# Side-chain substitutions in a minibinder against a putative phosphoglycerate mutase

The target is a putative phosphoglycerate mutase from Alphaproteobacteria.

Target sequence: MRLILMRHGETAWNAEQRLQGQDNSLLSERGVAQVKRFRPYVKALQPARIIASDLGRTRQTVALIGHPDAPSDKRFRELDMGAWTGRRKPDLIAEQPEDYTAWRAGTFTPDRSETWLAFRARVAEGVRDWMARTEGDLLVVAHGGVIRAVCHEFLDLPPSRVVPVTPGTATILHFPGRDGRAAQLEGYNIGAVAPDVSVAD

Starting binder sequence: RIVKLRVPKYADNPDVKEDIEFDADDEESIAKVYNYFLGRGNKKATLKILSSLTDDELKKHILVDLKEVLEERLQ

In silico complex, binder last:
Amino acid sequence: MRLILMRHGETAWNAEQRLQGQDNSLLSERGVAQVKRFRPYVKALQPARIIASDLGRTRQTVALIGHPDAPSDKRFRELDMGAWTGRRKPDLIAEQPEDYTAWRAGTFTPDRSETWLAFRARVAEGVRDWMARTEGDLLVVAHGGVIRAVCHEFLDLPPSRVVPVTPGTATILHFPGRDGRAAQLEGYNIGAVAPDVSVAD
Amino acid sequence: RIVKLRVPKYADNPDVKEDIEFDADDEESIAKVYNYFLGRGNKKATLKILSSLTDDELKKHILVDLKEVLEERLQ
């Protein structure tokens, strides 16, 4: 089966380079266009099941690809960024450059944030649970951190080894069965014209 | 422009209502109420919020397409 992970479209806070975590902003004009451009690709994939995180930006995205009734699961929420929620990426890089680098690698935890380990564990639990209940391909509309956590858990590919996930793109893992074992990376950032490594997570 | 609405509190129990308030000119204010209801699958409350916005406000916040999708699904 394929596990298909779609990052939501660009939000106003992404455009402002603000970390969102479990806060939310609306999709930007570019974000709506990204999602609408990606909609035919989702239709061509023909997933047997579509689910999303319960955050507004992923709900807006899953509605715009034609599935407003898709179930929500809070295990697919973005990393809770604690004290860094709402902070601007350039300010963090200027003020705490070593901490920012370690945070991108999953080895630094801001005050009141989830640890990378706990985040990875809840995402993996959600993936395994839904995969076991799905006959066919599974689409999850989620967040950049979620996609990187899946790559870390199922491919042993740590977050320091991947570029940022581009909004409105898909990442695809192939599994031989439904038990979450022996995953292979089929694609990363599928649907991007060019990677945008400056996009805030 | 401050908007005050009474909306269904839950997606599956329309008899329980709650009062909400938001600033229709403020994207972050709309995003908070939107995230609360749509994230809980409460399409009726979400559509009521979107329907309280003028056409100019829907265009300003890039919500026209979302409102149309929700209207089609609730028919």

All structures and outcomes here come from computation, and none has been measured experimentally.

## Round 1: I30V/L63F

The starting design, our first parent, has no reliably modelled position on the target, so we cannot assign contacts to its I30 in helix 1 or L63 in helix 4. What is your verdict on I30V/L63F: a help, a hindrance, or neither for binding?

Prediction: A hindrance. The placement stays uncertain, so contacts offer no explanation, and neither substitution can be singled out. We keep the parent.

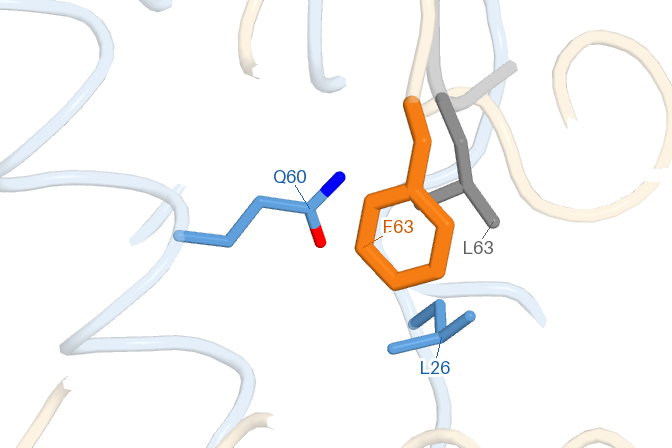
L63F near target L26 and Q60, with the old side chain gray, the new one orange and target residues blue. Throughout, dashed lines are the polar contacts of just the one model drawn; some don't hold up in repeat predictions, and the text doesn't count them.

## Round 2: I62A

Binder I62 sits in the loop just before helix 4, its contacts likewise unknown. Would you expect the I62A variant to bind less well than the parent?

Prediction: No, far better binding is expected. The binder now takes a definite position, with A62 against target E29. Perhaps the branched isoleucine keeps this loop from settling. I62A is carried forward.

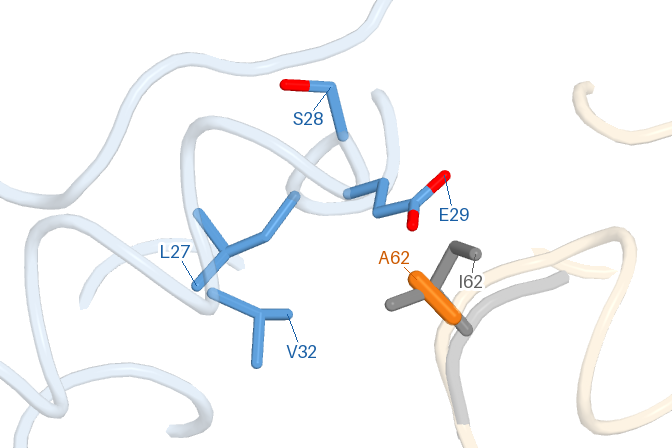
I62A beside target L27, S28, E29 and V32.

## Round 3: N35D

In helix 1, binder N35 rests against target N24 and G56. Does the N35D variant retain less affinity than the parent?

Prediction: Yes, it retains less. D35 keeps those contacts and hydrogen bonds to the backbone of target G56, but stripping water from a charged group may cost more than that bond returns. N35 stays.

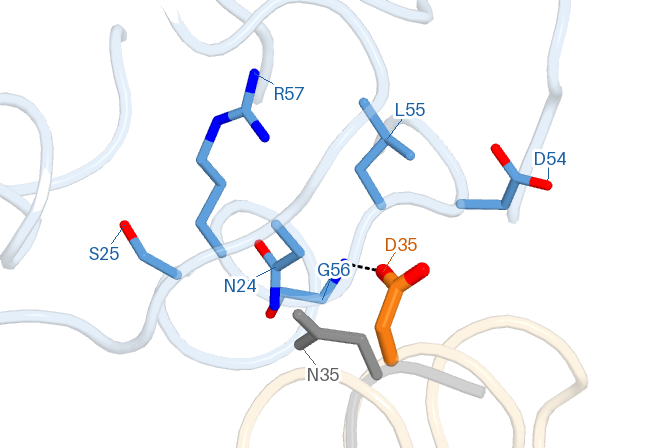
N35D among target N24, D54, G56 and R57.

## Round 4: G41Q

G41, in a binder loop, makes no lasting contact with the target. With G41Q, would the binder hold on more firmly?

Prediction: No, less firmly. Q41 gains a hydrogen bond to the backbone of target A70, so the contacts do not explain the decline. The loop may need a backbone shape that glycine adopts more easily. We keep G41.

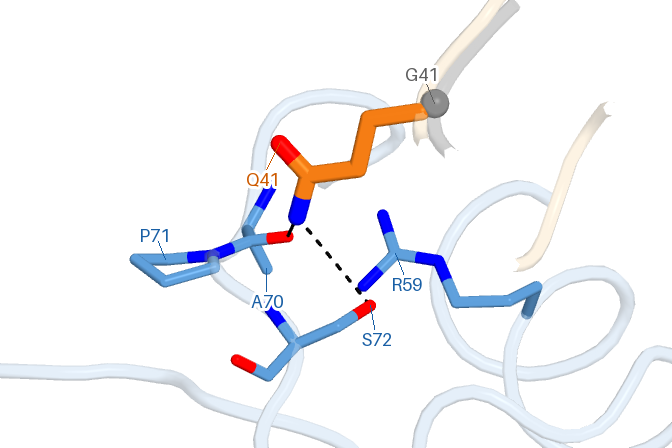
G41Q near target R59, A70, P71 and S72.

## Round 5: L70Y

Binder L70, in helix 4, only grazes target P68. Is L70Y a help to binding, a hindrance, or neither?

Prediction: Neither, really. Y70 lies against target A63 and P68, while binder Y34 loses a hydrogen bond to the backbone of target Q60. Gain and loss may cancel, and the parent stands.

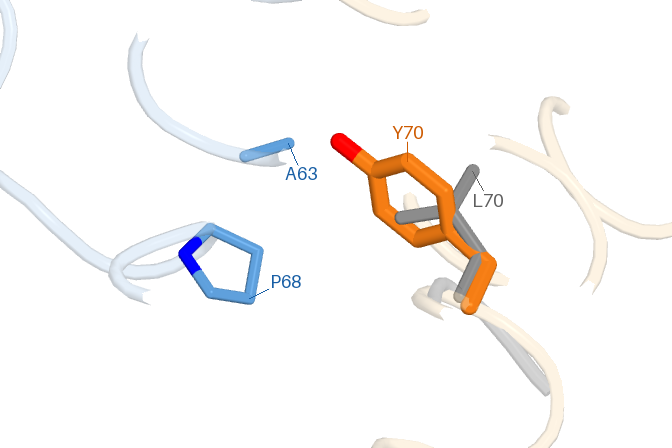
L70Y beside target A63 and P68.

## Round 6: E27A

Binder E27, in helix 1, contacts target S25 and L26 and hydrogen bonds to the L26 backbone. Should we anticipate weaker binding from E27A?

Prediction: Yes, weaker binding is anticipated. A27 merely brushes target L26, and the lost packing and hydrogen bond probably account for the decline. The parent is unchanged.

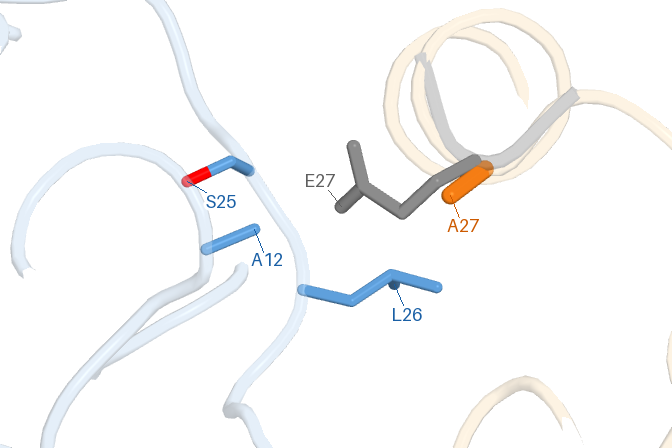
E27A near target A12, S25 and L26.

## Round 7: A62G

Back in the binder loop, A62 leans on target E29. Does the A62G variant have less affinity than the parent?

Prediction: Yes, far less. The binder can no longer be placed with confidence. Glycine removes the methyl group and loosens the backbone, and either effect could unsettle the loop. A62 stays.

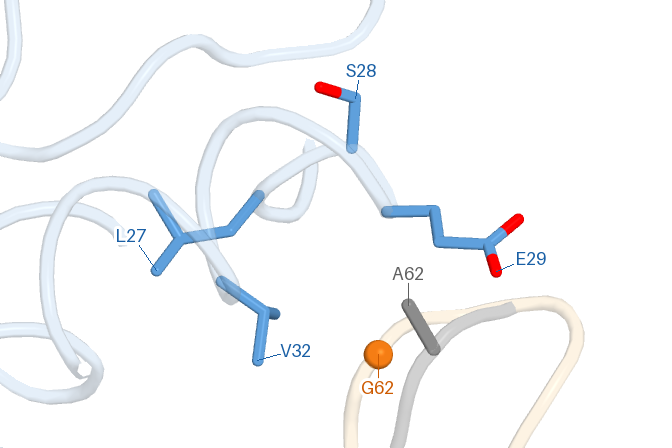
A62G beside target L27, S28, E29 and V32.

## Round 8: E27A/R73A

Binder R73, in helix 4, touches target P68 and D69 and forms a salt bridge with the latter. Binder E27 still meets target S25 and L26, bonding to the L26 backbone. Would E27A/R73A give a firmer hold?

Prediction: Yes, a firmer one. A27 hardly reaches target L26, and A73 keeps only target P68. Since E27A alone hurts this same parent, the gain appears to come from R73A, despite the lost salt bridge. A short side chain may let helix 4 sit more comfortably. Both substitutions enter the parent.

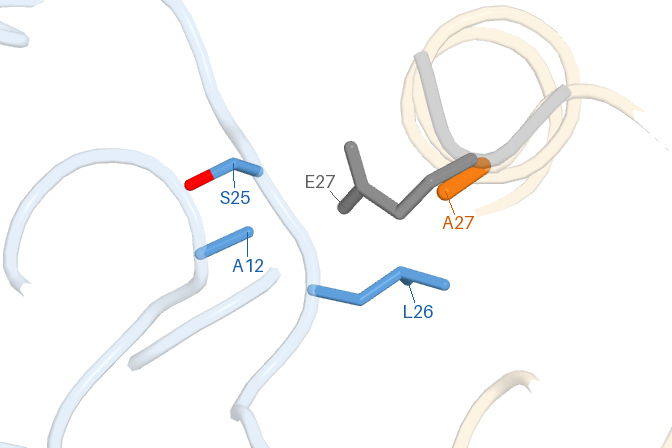
E27A, one substitution of the pair, near target A12, S25 and L26.

## Round 9: A31E

Binder A31, in helix 1, nestles against target S25 and L26. How would you judge A31E for binding: help, hindrance, or neither?

Prediction: A large hindrance. E31 hydrogen bonds to target N24 and touches N24 and L26, while binder K43 gains contact with target P68 and D69. However, binder E28 loses its packing and hydrogen bond with target W13 and its salt bridge with target R18. Such scattered changes suggest that the larger side chain shifts the whole binder. We keep A31.

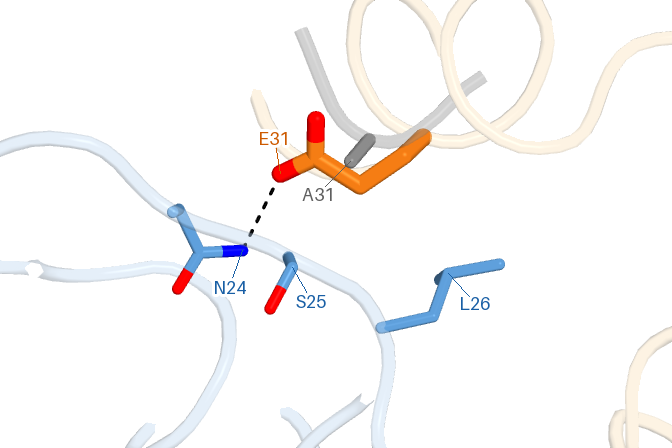
A31E beside target N24, S25 and L26.

## Round 10: A31H/Y34E

Binder A31 faces target S25 and L26. A turn along helix 1, Y34 lies against target L26, G56 and Q60, hydrogen bonding to the G56 backbone. Would you expect A31H/Y34E to bind less well than the parent?

Prediction: Yes, much weaker binding is expected. H31 hydrogen bonds to target N24 and contacts N24, S25, L26 and G56, while E34 only skims target L26 and Q60. Binder E28 again loses target W13 and R18. The resemblance to round 9 suggests crowding at position 31, though Y34E may share the blame. Neither is kept.

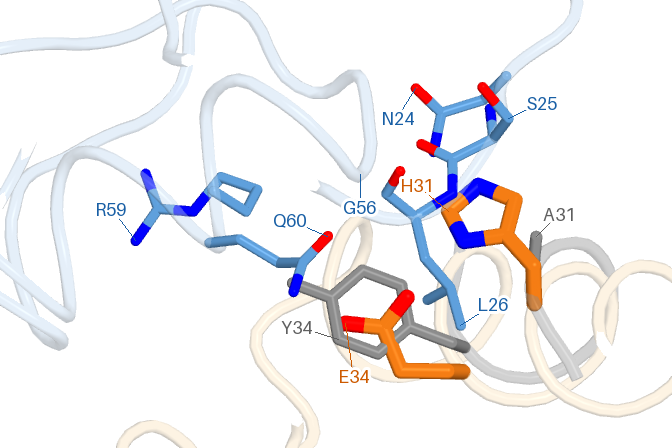
A31H/Y34E among target N24, S25, L26, G56 and Q60.

## Round 11: A73M

Near the end of helix 4, binder A73 rests on target P68. Does the A73M variant retain less affinity than the parent?

Prediction: Yes, much less. M73 reaches target G66 as well as P68. Binder K43 gains contact with target P68 and D69, and binder D65 with target V32, but binder E28, A31 and N35 lose their packing against target W13, S25 and N24, respectively. A long side chain here may tilt helix 1 away, which would also fit round 8. A73 stays.

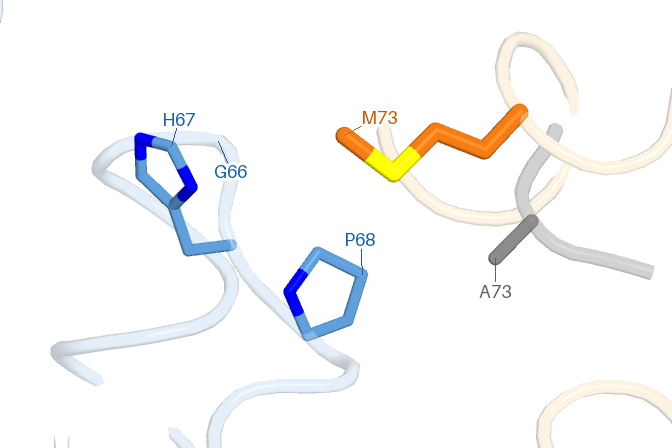
A73M beside target G66, H67 and P68.

## Round 12: Y34L

Binder Y34 still spans target L26, G56 and Q60 from helix 1, with its hydrogen bond to the G56 backbone. Given Y34L, would the binder grip the target more firmly?

Prediction: Yes, more firmly. Yet L34 makes only glancing contact with target L26, binder E28 loses its packing against target W13, and binder N35 loses a hydrogen bond to the target G56 backbone. The contacts do not explain the gain; possibly the tyrosine hydroxyl is costly to accommodate. Y34L joins the parent.

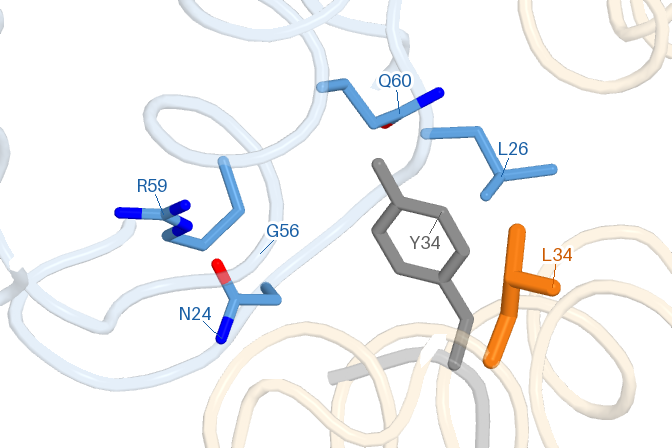
Y34L among target L26, G56, R59 and Q60.

## Round 13: G39A

Binder G39, in helix 1, lies just within reach of target D54, R59 and S72. Does G39A help binding, hinder it, or do neither?

Prediction: Neither, really. A39 lightly touches target D54 and R59, and binder E28 is no longer close to the like charge of target E16. The methyl group seems to fit without adding useful packing. We keep G39.

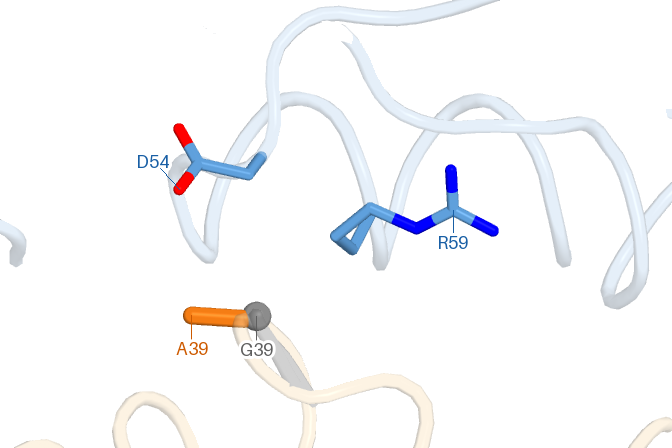
G39A near target D54 and R59.

## Round 14: N35H/A62Y

Binder N35 in helix 1 meets target N24 and G56, and the binder's loop residue A62 meets target E29. Would one anticipate poorer binding from N35H/A62Y?

Prediction: No, comparable binding is anticipated. Both positions keep their partners. H35 adds target L26 and Q60, hydrogen bonding to Q60, and Y62 adds target S28. The substitutions could offset each other, but size alone seems unlikely to explain the trouble with isoleucine at 62. The parent stands.

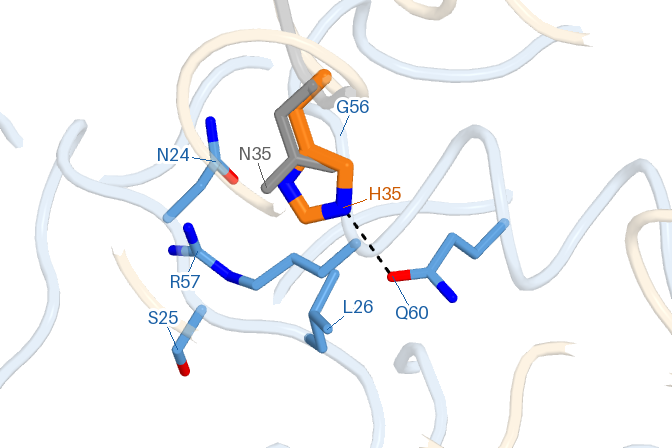
N35H among target N24, L26, G56 and Q60.

## Round 15: E28M

Binder E28, in helix 1, hydrogen bonds to target W13 and forms a salt bridge with target R18, while lying near the negative charge of target E16. Does E28M leave the binder with less affinity?

Prediction: No, it retains about the same. M28 settles against target W13 and S25, and binder D65 gains contact with target V32. New packing and relief from repulsion may repay the lost polar bonds. E28 stays.

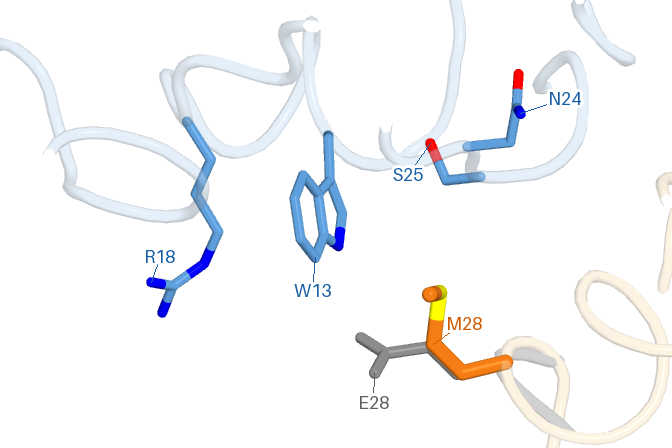
E28M beside target W13, R18, N24 and S25.

## Round 16: L34F

Binder L34, in helix 1, scarcely meets target L26. With L34F, would the hold on the target be firmer?

Prediction: No, about as firm as before. F34 sits against target L26, but binder L63 loses its contact there, and binder N35 trades packing against target G56 for a hydrogen bond to its backbone. The ring appears to be tolerated, which again points to tyrosine's hydroxyl as a possible liability. We keep L34.

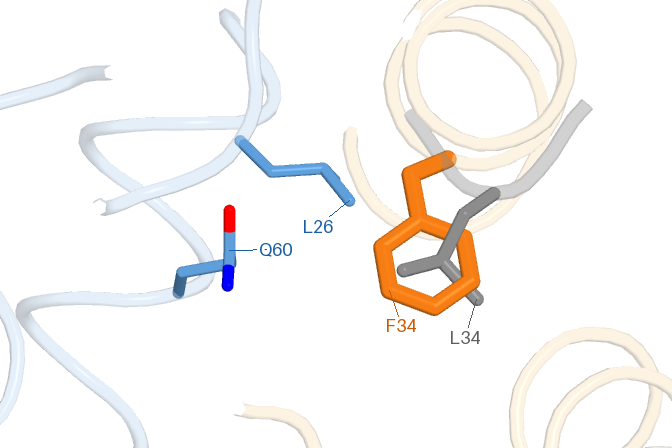
L34F near target L26 and Q60.

## Round 17: N35I/G39K

Along helix 1, binder N35 contacts target N24 and G56, and binder G39 grazes target D54, R59 and S72. What is your verdict on N35I/G39K for binding: a help, a hindrance, or neither?

Prediction: A large hindrance. I35 keeps the same partners, but K39 brings a positive charge close to target R77. Binder E28 parts from target W13, E16 and R18, while binder K43 gains contact with target P68 and D69, and binder D65 with target V32. Repulsion may displace the binder, although isoleucine could also suit its polar surroundings poorly. Neither substitution is kept.

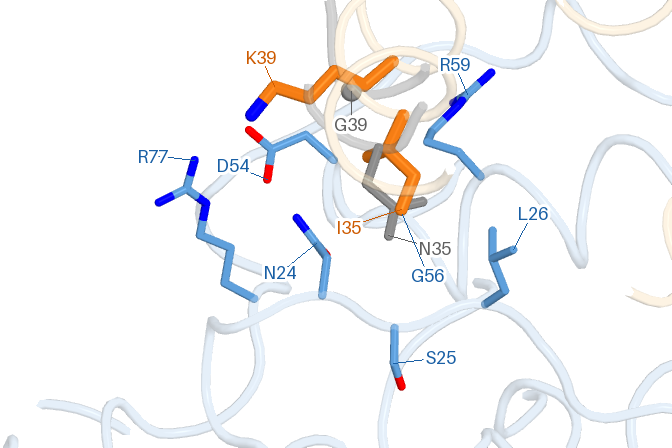
N35I/G39K among target N24, D54, G56, R59 and R77.

## What does this target want from a binder?

The best design is the round 12 variant, carrying E27A/Y34L/I62A/R73A. It has a confidently modelled interface and is predicted to bind far better than the start.

Final binder sequence: RIVKLRVPKYADNPDVKEDIEFDADDAESIAKVLNYFLGRGNKKATLKILSSLTDDELKKHALVDLKEVLEEALQ

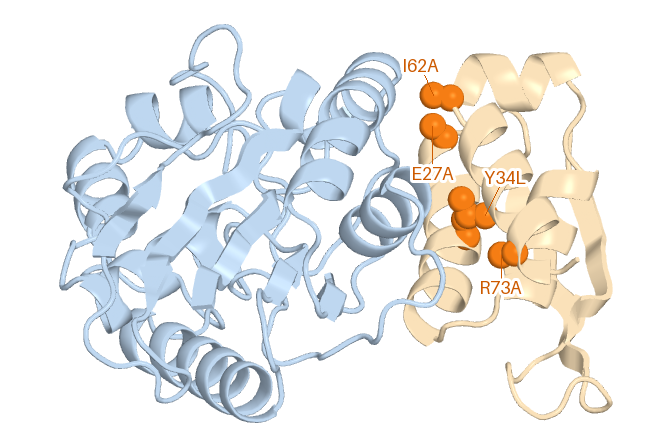
The final complex, with the target pale blue, the binder pale orange and the side chains that differ from the start as orange spheres.

In the model, binder helix 1 carries one side of the interface: E28 bonds to target W13 and R18, A31 fits against target S25 and L26, N35 meets target N24 and G56, and L38 rests on target R59. On the other side, binder A62, L63 and L66 contact target E29, L26 and Q60, respectively, and binder V69 covers target A63 and P68. Salt bridges join binder K43 to target D69 and binder D65 to target K36. Binder positions 38, 43, 65, 66 and 69 are never varied, so their preferences remain open.

The predictions favor alanine at binder positions 31, 62 and 73, leucine or phenylalanine at 34, asparagine over aspartate at 35, and glycine over glutamine at 41. Position 28 accepts glutamate or methionine, and 39 accepts glycine or alanine. Alanine at 27 is unfavorable when tried alone, despite its place in the final design.

They disfavor long side chains at 31 and 73, glycine or isoleucine at 62 and, less certainly, a positive charge at 39 near target R77. An added hydrogen bond or contact is no guarantee of better predicted binding, which seems to depend more on side chains that let helices 1 and 4 sit against the target together.